Student: A lone histidine sits among the helices at this site on 3-phenylpropionate-dihydrodiol/cinnamic acid-dihydrodiol dehydrogenase. The target sequence is: MSIAIVTGGASGIGRAIATSLVARGDTVVVTDINAAGAQAVADKLNTLGKGKATAAALDVTDADAVADLFTGVKAEHGRLDLVFNNAGISIGGAAEELTLAHWDRAIDINLKGVVHGVHAAYPIMLEQRSGHIVNTASLAGLVPMPLGIPYTATKHAVVGLSLGLRAEAAGRGVKVSVVCPSFVDTPLLTNVNPDLPATSMSGDAKDDIQKAAPRLYTAEKLAADIMRGVDRNKALIVAPAHGRAAWRGVRLNPGAATRVAGLAVSRIRSGK

The starting nanobody is: EVQLVESGGGLVQAGGSLRLSCVASGIPIEELFLAWYRQPPGNERDWVATIFVDYIEYADSVKGRFTVSRDNAKNTLYLQMNSLEPEDTATYYCWDFFLNIWGQGTLVTVSS

Tutor: That is target H242, which meets binder Y37, W47, W95 and F97. Numbering is sequential along each chain, not by an antibody scheme. All structures and binding effects here are computed rather than measured. Each trial is compared with the reference, the best design so far.

Student: What would you anticipate from L32V in the binder's CDR1?

Tutor: A predicted improvement, making it the reference. L32 has no steady contact, and valine only grazes target V260. The benefit may be indirect: binder F98 gains packing on target A264, and binder L99 on I268.

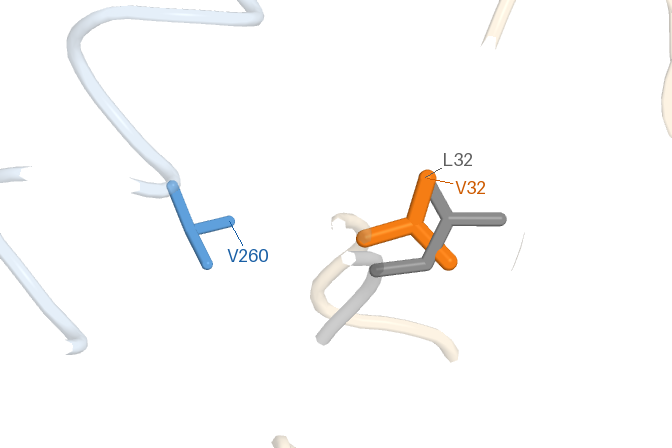
L32V beside target V260, with the old side chain gray, the new one orange and target residues blue. Only one of the repeated predictions is pictured each time, with dashes for its possible hydrogen bonds; the text counts only contacts that most of the models share.

Student: Does Y55N in CDR2 enhance binding?

Tutor: No, predicted binding falls. Tyrosine lies against target R248, G249 and L252, while asparagine retains only L252, probably lacking the ring's reach and breadth.

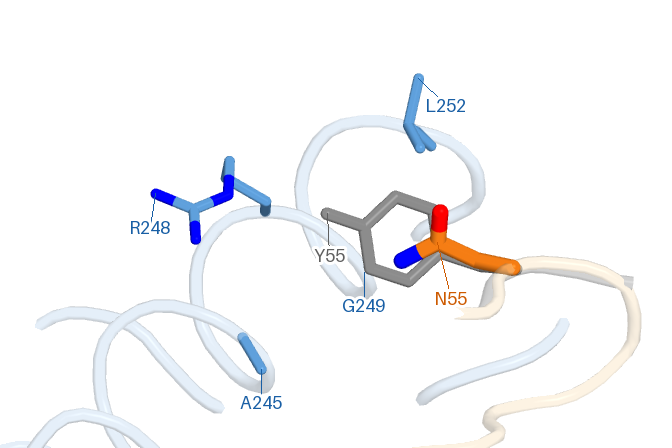
Y55N with target R248, G249 and L252.

Student: Give me a call on G26R and E31L in CDR1, with F98Y in CDR3.

Tutor: Keep all three as the new reference; modelled binding improves. Y98 retains phenylalanine's packing and adds a hydrogen bond to the backbone of target P144. L31 trades a salt bridge with target R259 for nonpolar contact with V260. R26 keeps glycine's backbone hydrogen bond to target R267. No substitution can take sole credit.

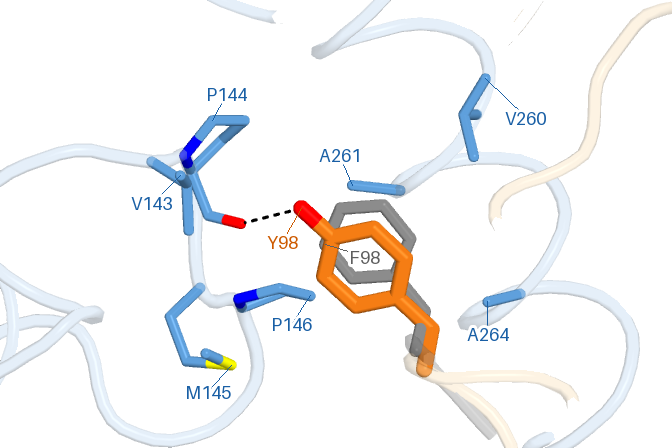
F98Y among target P144, M145, P146, V260, A261 and A264.

Student: I'm tempted to drop V53L in CDR2. Would I miss a better binder?

Tutor: No, drop it; expected binding declines. Leucine keeps target A256 and adds V260, but binder Y98 loses its packing on target P144. That distant loss may outweigh the local gain.

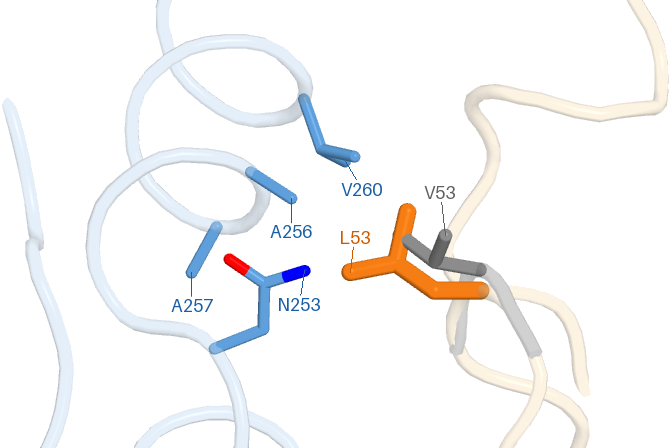
V53L near target A256 and V260.

Student: Does F52I, with W95M in CDR3, undermine the reference?

Tutor: No, it keeps pace in the predictions, so the reference stays. I52 keeps target G249 and gains A246 but leaves V250, A257 and V260. M95 loses tryptophan's contacts with target V184 and H242. The contacts don't explain why this costs so little.

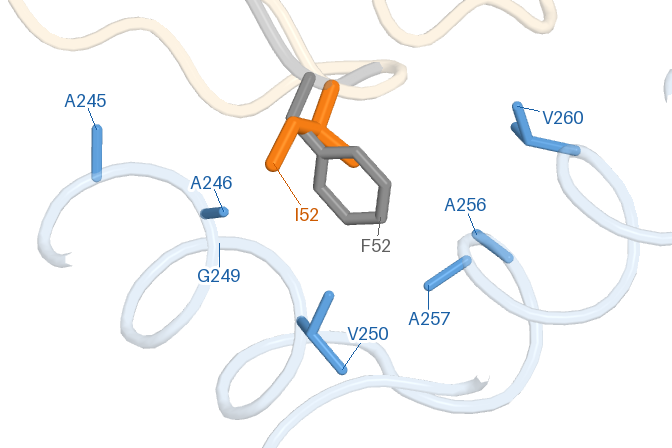
F52I with target A246, G249, V250, A257 and V260.

Student: What do you expect from P28G, E57D and L99P together?

Tutor: A large predicted decline. G28 in CDR1 leaves target L263, and P99 in CDR3 leaves A264 and hardly reaches I268. D57 in CDR2 keeps the salt bridge to target R248 but loses A245. Lost packing and altered loop flexibility could both contribute.

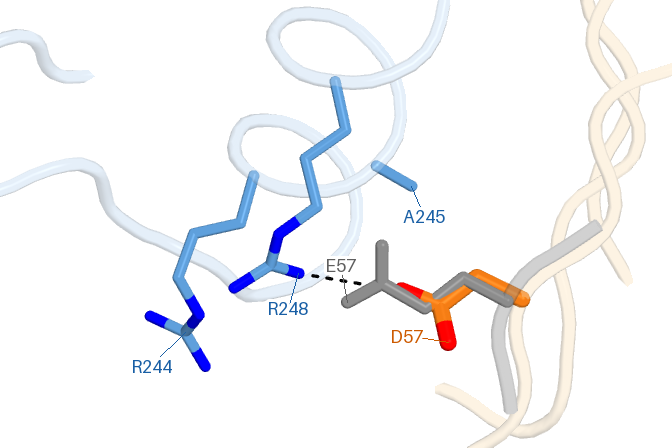
E57D beside target A245 and R248.

Student: Does I27P in CDR1 strengthen binding?

Tutor: No, computed binding weakens. Isoleucine rests on target R267, whereas proline finds no steady partner. Binder R26 also loses its hydrogen bond and P28 its packing, suggesting that proline's constrained backbone shifts the loop.

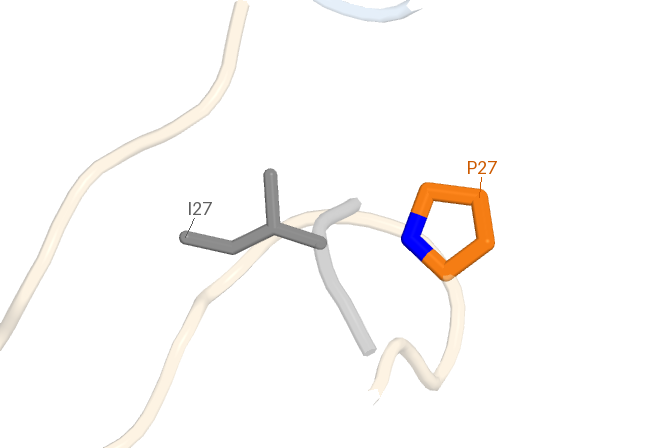
I27P, with the old binder laid onto the new pose and no target residue close enough to draw.

Student: Keep or cut F33L in CDR1 with F52S?

Tutor: Cut; predicted binding is far worse. L33 keeps target A246 and adds H242 and A245. S52 hydrogen-bonds to the backbone of target A245 but abandons G249, V250, A257 and V260. Uncovering that nonpolar patch is a plausible cost, though the substitutions aren't separated.

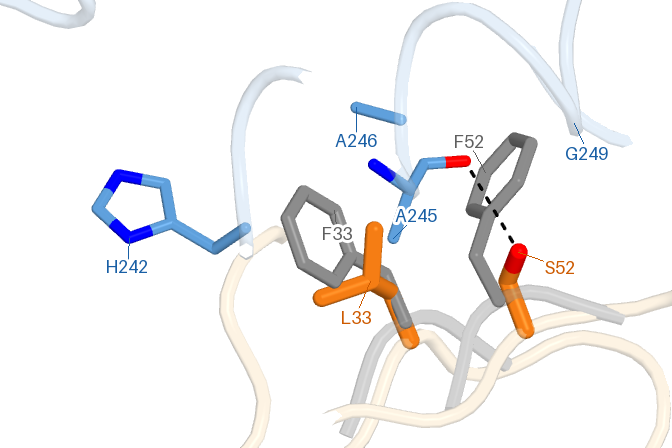
F52S and F33L near target H242, A245, A246 and G249, with the old binder laid onto the new pose.

Student: Would skipping L31P, V32S and F52Y together mean missing a better binder?

Tutor: No, modelled binding declines. P31 and S32 keep their predecessors' contacts, and Y52 even adds hydrogen bonds to the backbone of target N253 and A257. Binder V53 and Y98 lose some packing, but the contacts identify no clear cause.

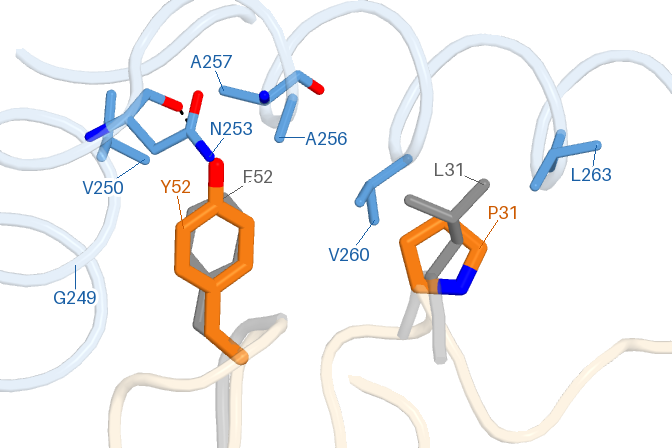
F52Y and L31P with target N253, A257, V260 and L263.

Student: Does F33K undermine what the reference does well?

Tutor: Yes, severely by prediction. Phenylalanine sits on target A246, and with lysine the binder has no reliable placement. Burying a charge against that nonpolar surface is probably costly.

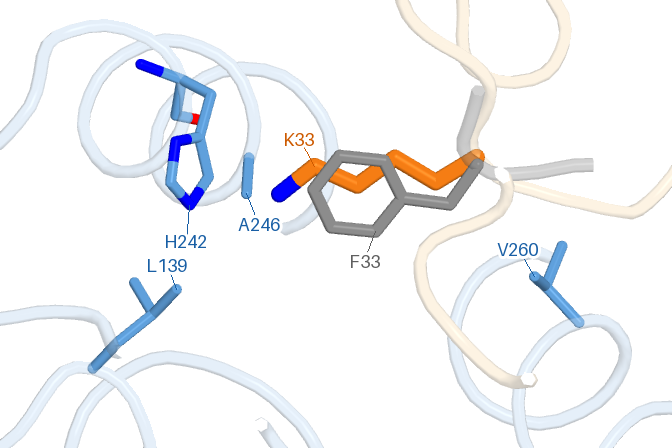
F33K laid onto the earlier design's pose, near target L139, H242, A246 and V260.

Student: What would you anticipate from F33M with F52L?

Tutor: A predicted improvement, and the pair joins the reference. M33 still meets target A246, and L52 still covers G249, V250, A257 and V260. Binder I27 gains target L263, and binder W47 gains A245. These flexible nonpolar side chains may fit the helices better than rings, though the credit belongs to the pair.

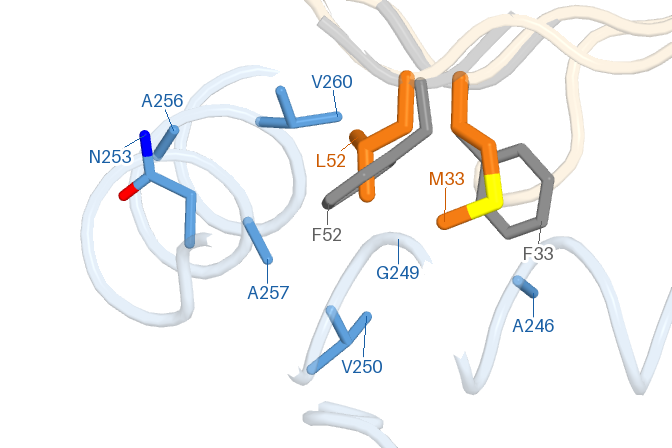
F52L and F33M against target A246, G249, V250, A257 and V260.

Student: Does Y55Q enhance binding?

Tutor: No, expected binding drops sharply. Glutamine keeps target G249 and L252 but, like asparagine, loses R248. Both results suggest that a flat ring suits this arginine better than an amide does.

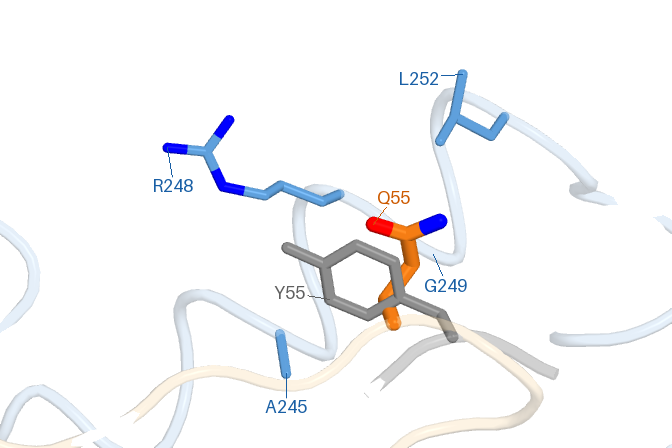
Y55Q with target R248, G249 and L252.

Student: Your call on E57Y with W95K?

Tutor: Cut; predicted binding worsens greatly, and the pose is too uncertain to assign contacts. In the reference, E57 pairs with target R248, and W95 rests on F183 and H242. Removing the acid or placing a charge among those rings could be responsible.

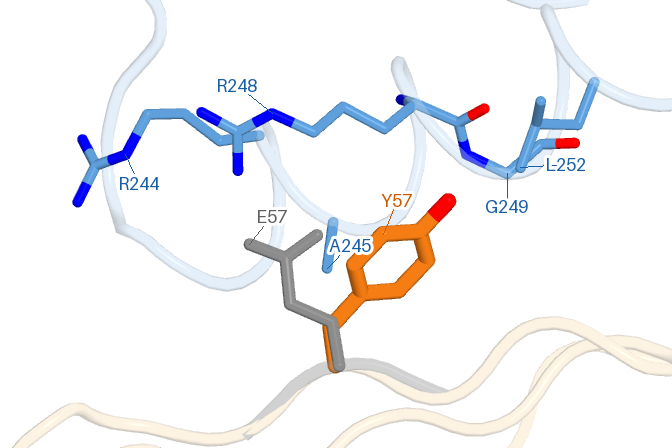
E57Y laid onto the earlier design's pose, near target A245 and R248.

Student: If I drop R26N, do I miss a better binder?

Tutor: No, it is predicted to bind about the same, so R26 stays. Glycine, arginine and asparagine all make the backbone hydrogen bond to target R267, which suggests the side chain matters little.

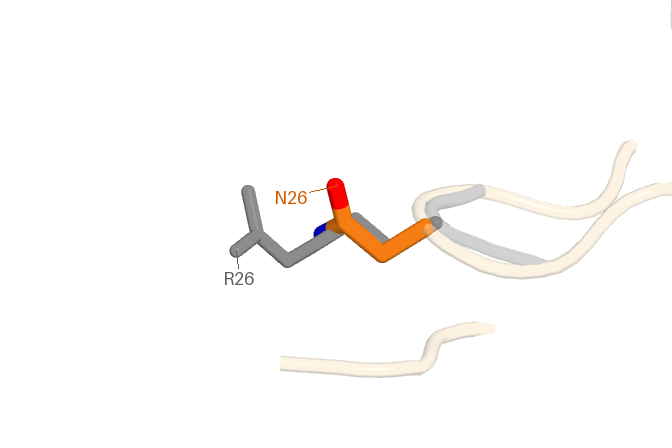
R26N, with no target residue close enough to draw.

Student: Does V32L, with F97M in CDR3, undermine the reference?

Tutor: Yes, computed binding is far worse. F97 nestles against target L139, M145 and F183, whereas methionine only brushes L139, P187 and A246. Losing the ring may hurt, but L32, which like valine only skims target V260, also undoes an earlier favorable substitution.

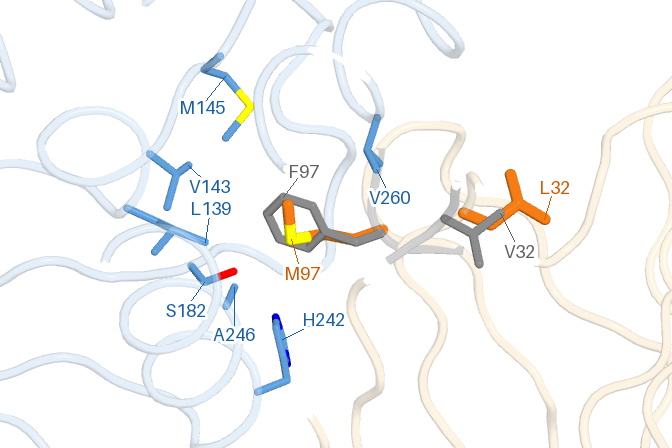
F97M and V32L near target L139, M145, A246 and V260.

Student: What do you expect from P28I with T50W in CDR2?

Tutor: A predicted decline. I28 loses target L263, as does binder I27. W50 spreads beyond threonine's contact with target A245 onto H242 and A246, while binder M33 loses A246. The bulky ring may crowd out its neighbor.

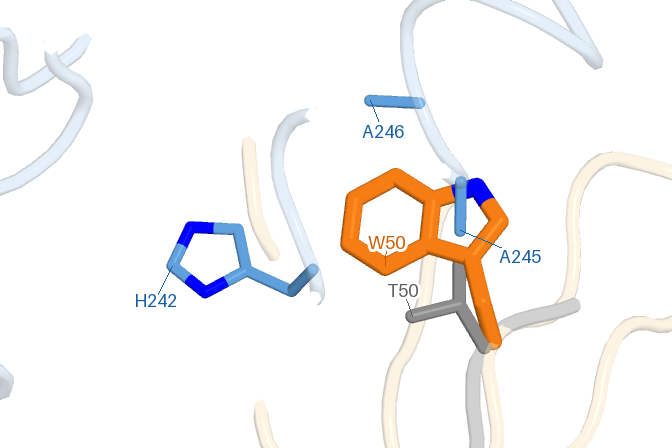
T50W against target H242, A245 and A246.

Student: Which design comes out best overall?

Tutor: The one carrying G26R, E31L, L32V, F33M, F52L and F98Y. It is predicted to bind far better than the start, with a confidently modelled interface: EVQLVESGGGLVQAGGSLRLSCVASRIPIELVMLAWYRQPPGNERDWVATILVDYIEYADSVKGRFTVSRDNAKNTLYLQMNSLEPEDTATYYCWDFYLNIWGQGTLVTVSS

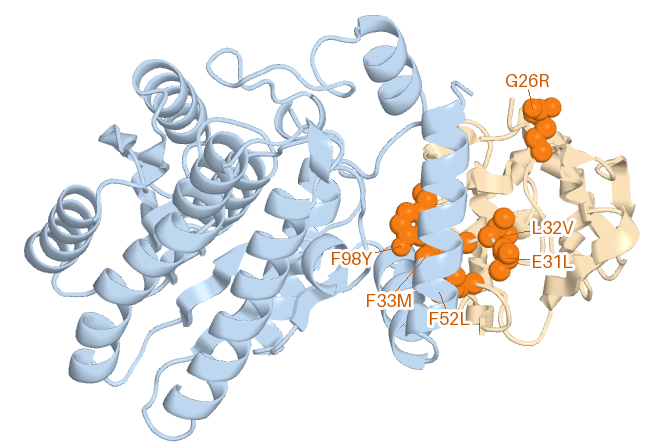
The final complex, target pale blue and binder pale orange, with side chains that differ from the start as orange spheres.

Student: So what does this target want from a binder?

Tutor: The predictions favor nonpolar coverage of its helices, with a few well-placed polar contacts. Binder M33 covers target A246, L52 covers the patch from G249 to V260, and I27, P28 and L31 gather on L263. Valine is preferred to leucine at binder 32.

In CDR3, the favored arrangement has F97 against target L139, M145 and F183, Y98 bridging the P144 loop and the A264 helix, and L99 on A264 and I268. Target R248 takes both the ring of binder Y55 and the charge of E57. Binder Y37, W47 and W95 surround target H242, although W95 appears replaceable in at least one combination.

The predictions disfavor lysine at binder 33, amides at 55, proline at 27 and leucine at 53. Serine at 52, tryptophan at 50, lysine at 95 and methionine at 97 are suspect, but only from combined trials. Extra contacts at one position often fail to raise predicted binding when established packing is lost elsewhere.